Mutational analysis of a minibinder against PqqD

The target was the putative coenzyme PQQ synthesis protein D (PqqD) from Desulfamplus magnetovallimortis.

Target sequence: MREKLGKKLCINNDLTWRDLNGELVVLNSKNGDYHMFNEVGRLIWLALVDNQNTSDIATSITESFEVDFDHALKDVQNFVHDIAQRGLLK

Starting binder sequence: SEELERIVKRLGNMFNRLVEEIWRLADPEQKAMLLEIIEGFEEAAKKAENLEEMKEALEDAIIKSIVLLKRVKEKLRAEAEGNQ

This is the structural model for those sequences.
Amino acid sequence: MREKLGKKLCINNDLTWRDLNGELVVLNSKNGDYHMFNEVGRLIWLALVDNQNTSDIATSITESFEVDFDHALKDVQNFVHDIAQRGLLK
Amino acid sequence: SEELERIVKRLGNMFNRLVEEIWRLADPEQKAMLLEIIEGFEEAAKKAENLEEMKEALEDAIIKSIVLLKRVKEKLRAEAEGNQ
């Protein structure tokens, strides 16, 4: 019987980020790339840093915005996919 | 370390480019905001005792400059649309 390994979402340790007046900026000091996130992306980023899972993040989005859980979960998954493609995850 | 030195040099170059772009585009109030960022960086850099602290001083200045540049560009865009 094969044991399944859980998927682990960890923010890349080499990033510096600041939340300045609701504007979240993520800086990769190794290559000089930076990213700015909108309000939904900011919420997802902060929750990921706090080690929340995608389901709990989606619930938080439904509490802050006029979307249902299925839409919120898809937004979280798309955001995670996008930041993974940008090298922002381990 | 060599990697940390390389990072600090890259961040220094990035900060210089941000300062130049903001200065070229900014109005007088935004230029004053940039001068405050530069002064804050110079004060932190004076106190830095190692490359890690210098990196942190640069990162702070860079992130503040990125936000200021966004505001500079938004104002220019709004002025261009208002003239059309």

All structures and binding outcomes described here were computed, and none was measured experimentally.

Trial 1 introduced Glu59Asp and Ile63Val into helix 3 of the starting binder, and predicted affinity went down. Glu59 had hydrogen-bonded to target Thr16 and Ser29, while Ile63 had rested on target Arg18, Val25 and Leu27. The variant could not be placed reliably on the target. Both replacements were shorter and may have lacked the necessary reach.

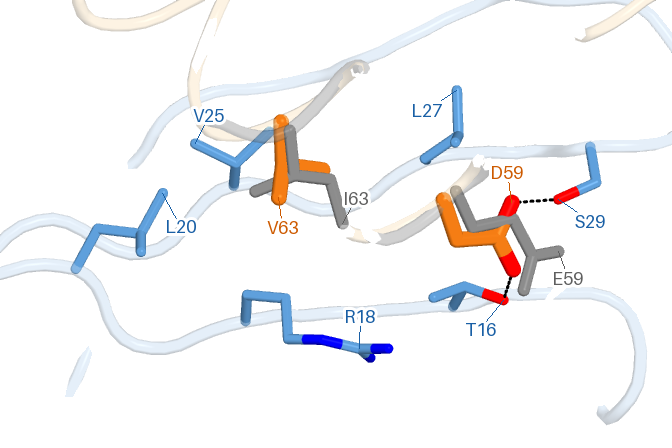
Glu59Asp and Ile63Val with target Thr16, Arg18, Val25, Leu27 and Ser29, showing old side chains in gray, new ones in orange and target residues in blue. Each close-up shows one of several predicted models, with close polar atoms joined by dashes; the text counts only contacts that most of the models share.

In trial 2, our calculations indicated that Arg71Lys in helix 3 was roughly neutral toward complex formation. The arginine had only grazed target Asn21, and the lysine made no stable contact, so little appeared to be lost. The starting design remained the running best.

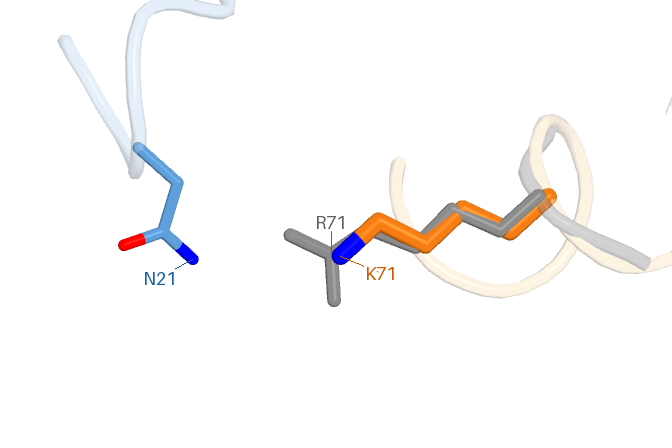
Arg71Lys with target Asn21.

In trial 3, the binder with Ile63Thr and Arg71Gln was predicted to underperform the running best by a wide margin. No reliable binding arrangement emerged. Since position 71 was peripheral, the likelier cause was the small, polar threonine, a poor substitute for isoleucine against target Val25 and Leu27.

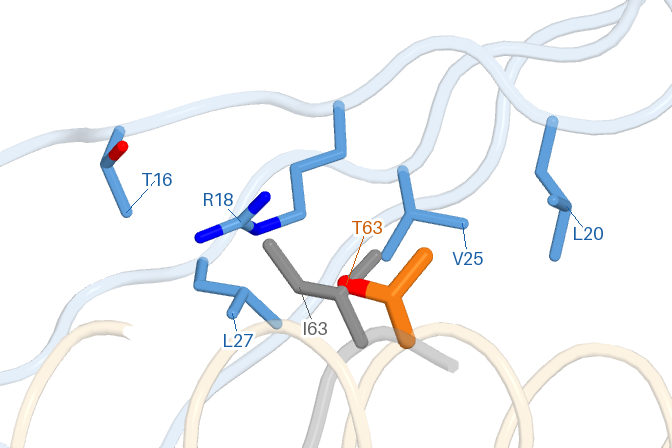
Ile63Thr with target Thr16, Arg18, Leu20, Val25 and Leu27.

The trial 4 variant, with Leu11Phe in helix 1 and Ile66Leu in helix 3, was modelled to be about as good a binder as the running best. Phe11 kept the contact with target Ser29 and added Leu27, whereas Leu66 kept target Tyr34 but lost Val25 and Met36. Binder Ile7 also lost contact with target Lys30, and binder Glu59 its hydrogen bond to Ser29. Gains and losses may have cancelled, and neither mutation was retained.

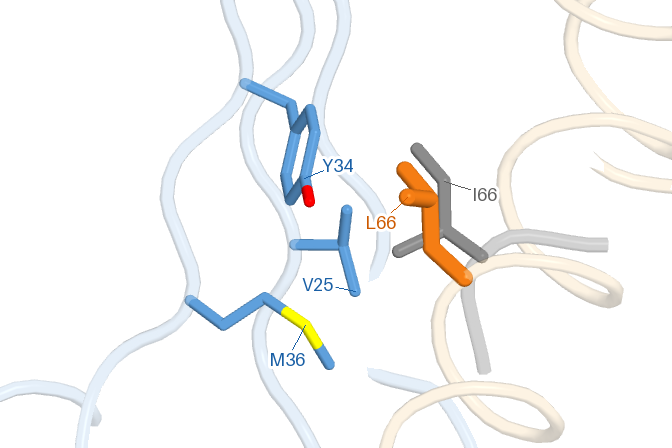
Ile66Leu with target Val25, Tyr34 and Met36.

Trial 5 made the mutation Val67Ile in helix 3, and predicted affinity went up. Valine had only skimmed target Leu20, Glu23, Val25 and Met36, but isoleucine packed against Leu20, Glu23 and Val25. Its extra methylene group probably filled a gap over these strand residues. This variant became the running best.

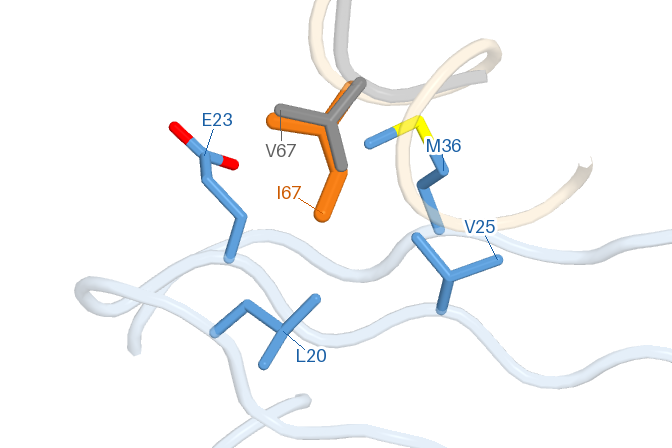
Val67Ile with target Leu20, Glu23, Val25 and Met36.

In trial 6, our calculations indicated that Ile7Arg and Lys70Glu together strongly disfavored complex formation. In helix 1, Arg7 gained a salt bridge to target Asp14 and kept the contact with Lys30, but lost Ser29. In helix 3, Glu70 still lay against target Met36 but lost the salt bridge to Glu23, which it would be expected to repel. The hydrogen bond from binder Glu59 to target Ser29 also disappeared. The charge reversal was a plausible cause, though it was not tested alone.

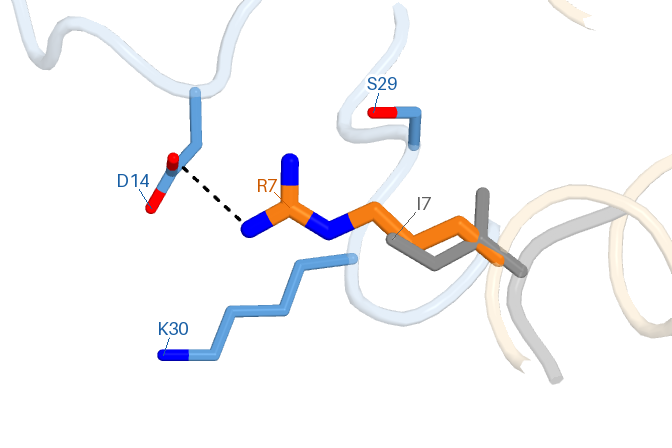
Ile7Arg with target Asp14, Ser29 and Lys30.

In trial 7, the binder with Asp60Glu and Lys70Gly, both in helix 3, was predicted to fall far short of the running best. The longer Glu60 turned a marginal contact with target Arg18 into a salt bridge, and binder Glu3 paired with target Lys30. Gly70, however, lost both the salt bridge to target Glu23 and the packing on Met36, and glycine also tends to destabilize helices. As in trial 6, new ion pairs apparently failed to make up for Lys70.

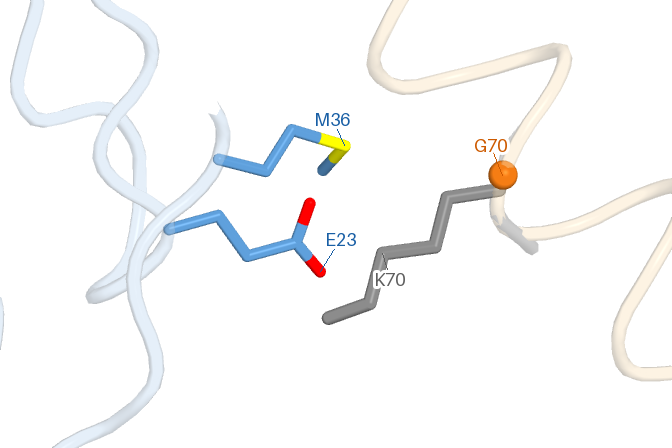
Lys70Gly with target Glu23 and Met36.

The trial 8 variant, with Arg17Gly in helix 1 and Lys46Ala in helix 2, was modelled to be a better binder than the running best. Neither position made lasting contact with the target before or after, so the contacts did not explain the gain. Both mutations were carried forward.

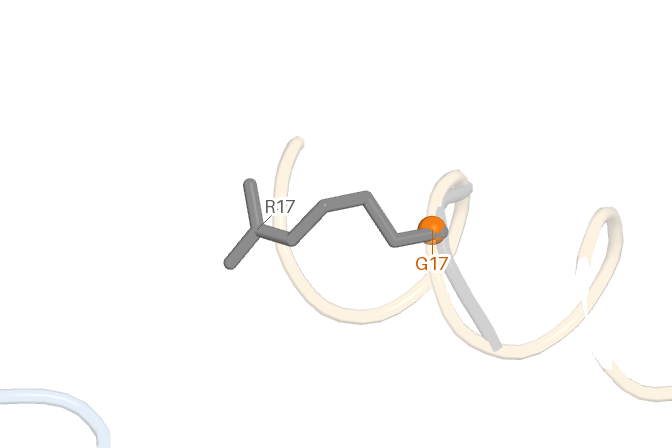
Arg17Gly, with no target residue close enough to be drawn.

Trial 9 combined Glu3Phe in helix 1 with Ile66Trp in helix 3, and predicted affinity dropped sharply. Glu3 had formed a salt bridge with target Lys30, and Ile66 had sat against target Val25, Tyr34 and Met36. The variant had no dependable bound structure. Tryptophan may have been too bulky for this site, although phenylalanine's inability to pair with Lys30 could also have contributed.

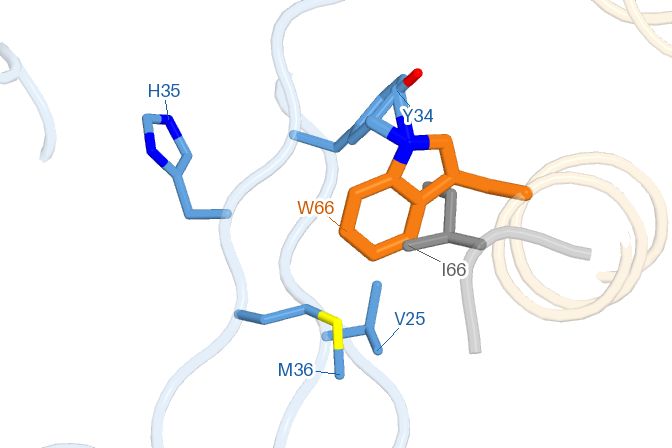
Ile66Trp with target Val25, Tyr34, His35 and Met36.

In trial 10, our calculations indicated that Ile63Val with Lys64Leu strongly disfavored complex formation. Val63 still met target Arg18 and Val25 but no longer reached Leu27, and a new contact from binder Ile62 to Leu27 did not appear to compensate. Position 64 only brushed target Leu20 with either side chain, which pointed to the shortened residue 63 as the more probable cause.

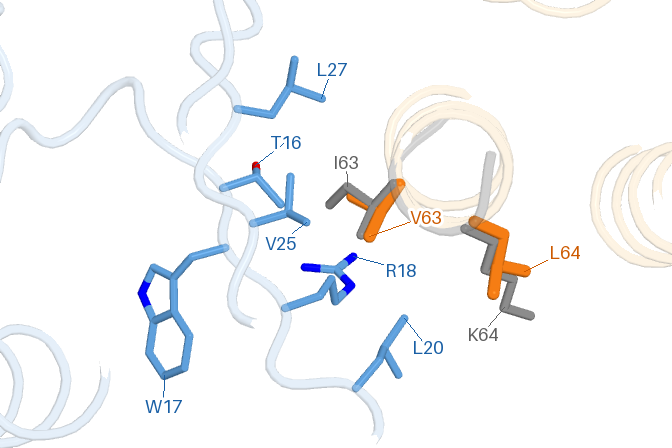
Ile63Val and Lys64Leu with target Arg18, Leu20, Val25 and Leu27.

In trial 11, the binder with Glu49Lys was predicted to underperform the running best. This loop position had no persistent target contact with either charge, so the interface offered no explanation.

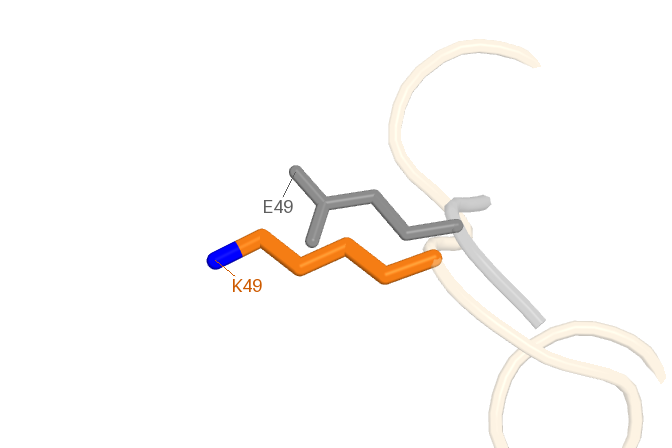
Glu49Lys, with no target residue close enough to be drawn.

The trial 12 variant, with Arg10Glu in helix 1, was modelled to be a worse binder than the running best. Arg10 had hydrogen-bonded to the backbone of target Lys30 and leaned on Asn31, whereas glutamate held neither contact. A carboxylate cannot donate a hydrogen bond to a backbone carbonyl, and it may also have packed poorly on this target loop.

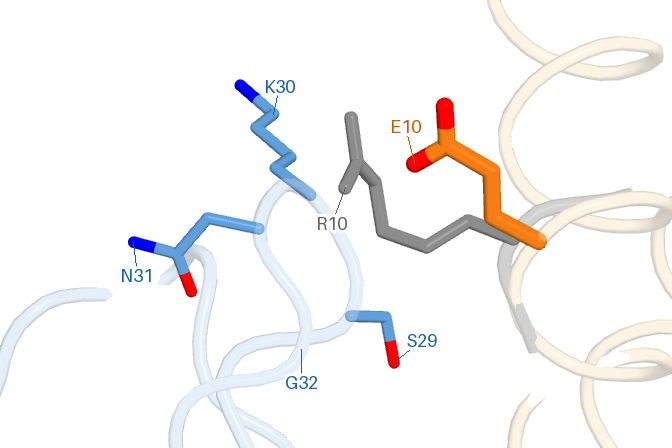
Arg10Glu with target Ser29, Lys30, Asn31 and Gly32.

Trial 13 placed Met14Trp in helix 1, and predicted affinity fell steeply. Tryptophan contacted the same target residues as methionine: Leu27, Gly32 and Tyr34. However, binder Arg10 lost contact with target Asn31, and binder Ile66 with target Met36, although binder Ile62 gained Leu27. The rigid ring may have pushed neighboring residues off the surface where the flexible methionine had fitted.

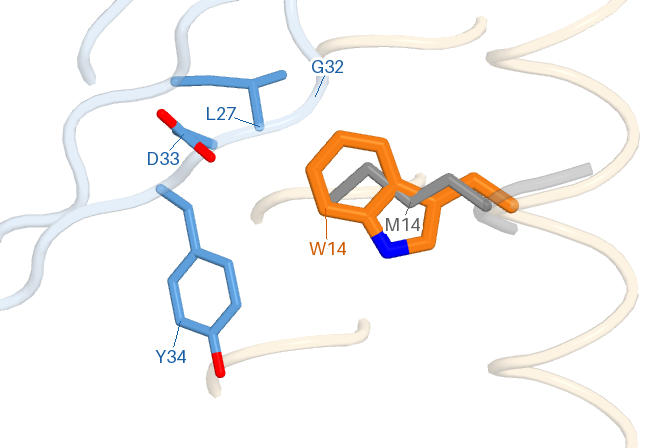
Met14Trp with target Leu27, Gly32, Asp33 and Tyr34.

In trial 14, our calculations indicated that Arg10Leu with Met33Lys favored complex formation. Leu10 kept the packing on target Asn31 and gave up the hydrogen bond to the Lys30 backbone, which binder Arg6 took over. Position 33, in helix 2, stayed out of steady contact. Unlike the Arg10Glu variant, this one thus preserved both interactions with the target loop, which may have helped, although the two mutations were not separated. Both joined the running best.

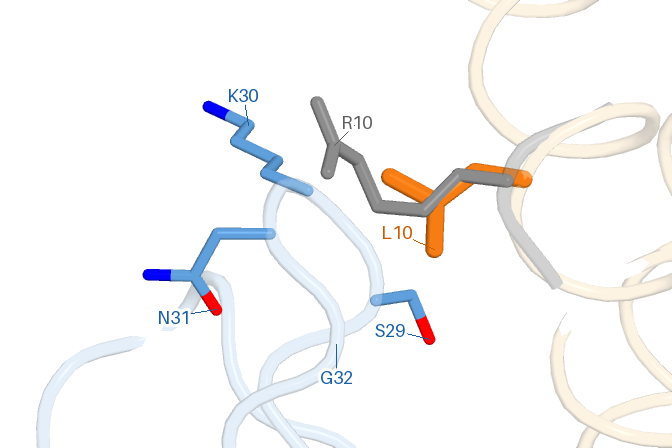
Arg10Leu with target Ser29, Lys30, Asn31 and Gly32.

In trial 15, the binder with Lys55Gln and Ile63Met, both in helix 3, was predicted to bind much more weakly than the running best. Position 55 stayed only lightly in touch with target Ser29. Met63 kept the contacts of isoleucine and extended to target Thr16 and Trp17. Binder Asp60 gained a salt bridge to target Arg18, while binder Glu59 packed on Ser29 but lost its hydrogen bond to Thr16. The longer methionine may have intruded on that bond, so wider contact did not necessarily mean a better fit.

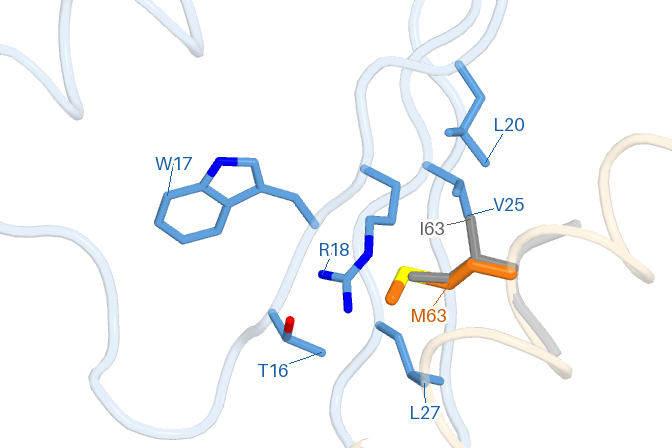
Ile63Met with target Thr16, Trp17, Arg18, Val25 and Leu27.

The trial 16 variant, with Leu11Met in helix 1, was modelled to be a far worse binder than the running best. Methionine lay against target Ser29 as leucine had, but binder Glu59 lost its hydrogen bond to that serine. The same bond was lost in trial 4 without a net penalty, so the contacts did not fully account for the decline.

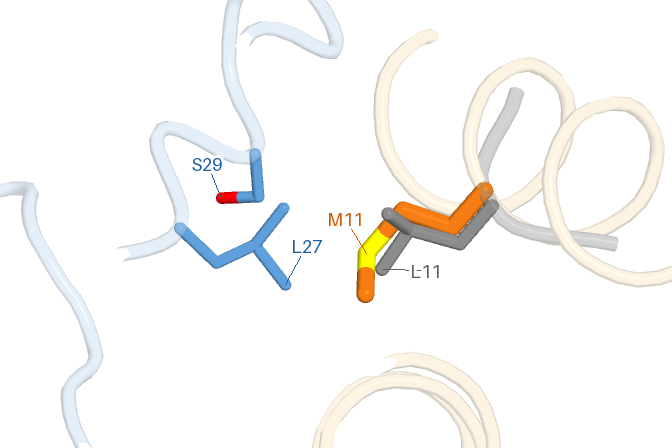
Leu11Met with target Leu27 and Ser29.

Trial 17 introduced Lys64Gln in helix 3, and predicted affinity stayed about the same. Both side chains made only glancing contact with target Leu20, and a salt bridge from binder Asp60 to target Arg18 appeared without evident benefit. The mutation was not retained.

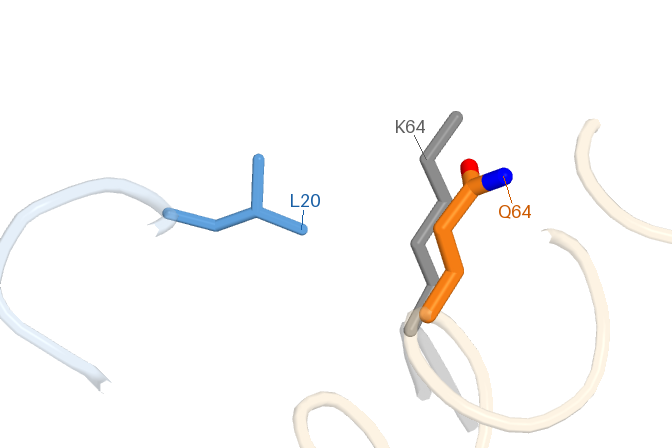
Lys64Gln with target Leu20.

The best design overall came from trial 14 and carried Arg10Leu, Arg17Gly, Met33Lys, Lys46Ala and Val67Ile. It had a confidently modelled interface and was predicted to bind far better than the starting design.

Final binder sequence: SEELERIVKLLGNMFNGLVEEIWRLADPEQKAKLLEIIEGFEEAAAKAENLEEMKEALEDAIIKSIILLKRVKEKLRAEAEGNQ

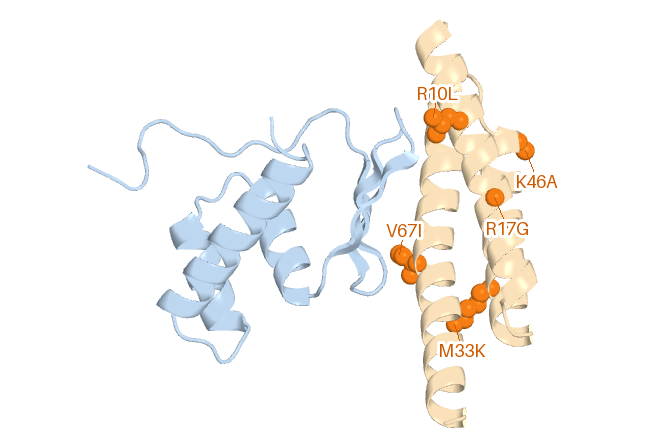
The final complex, with the target in pale blue, the binder in pale orange and side chains that differ from the start as orange spheres.

Overall, the predictions favored medium-sized hydrophobic side chains over the target's strands. Binder Met14, Ile62, Ile63, Ile66 and Ile67 covered a patch comprising target Leu20, Val25, Leu27, Tyr34 and Met36. Isoleucine at position 67 was the only gain traced to a single mutation. Every variant that replaced Ile63, whether with valine, threonine or methionine, fared worse, though each carried a second mutation.

Around that patch, the predictions favored keeping binder Glu59 to hydrogen-bond with target Thr16 and Ser29, and binder Lys70 to pair with target Glu23. Along the target loop from Ser29 to Asn31, the preferred arrangement was nonpolar packing by binder Ile7, Leu10 and Leu11, with Arg6 donating a hydrogen bond to the backbone. Binder positions 64 and 71 tolerated similar polar residues, and added salt bridges brought no clear reward. The predictions argued against tryptophan at position 14 and probably 66, glutamate at 10, methionine at 11, lysine at 49, and removal of the positive side chain at 70.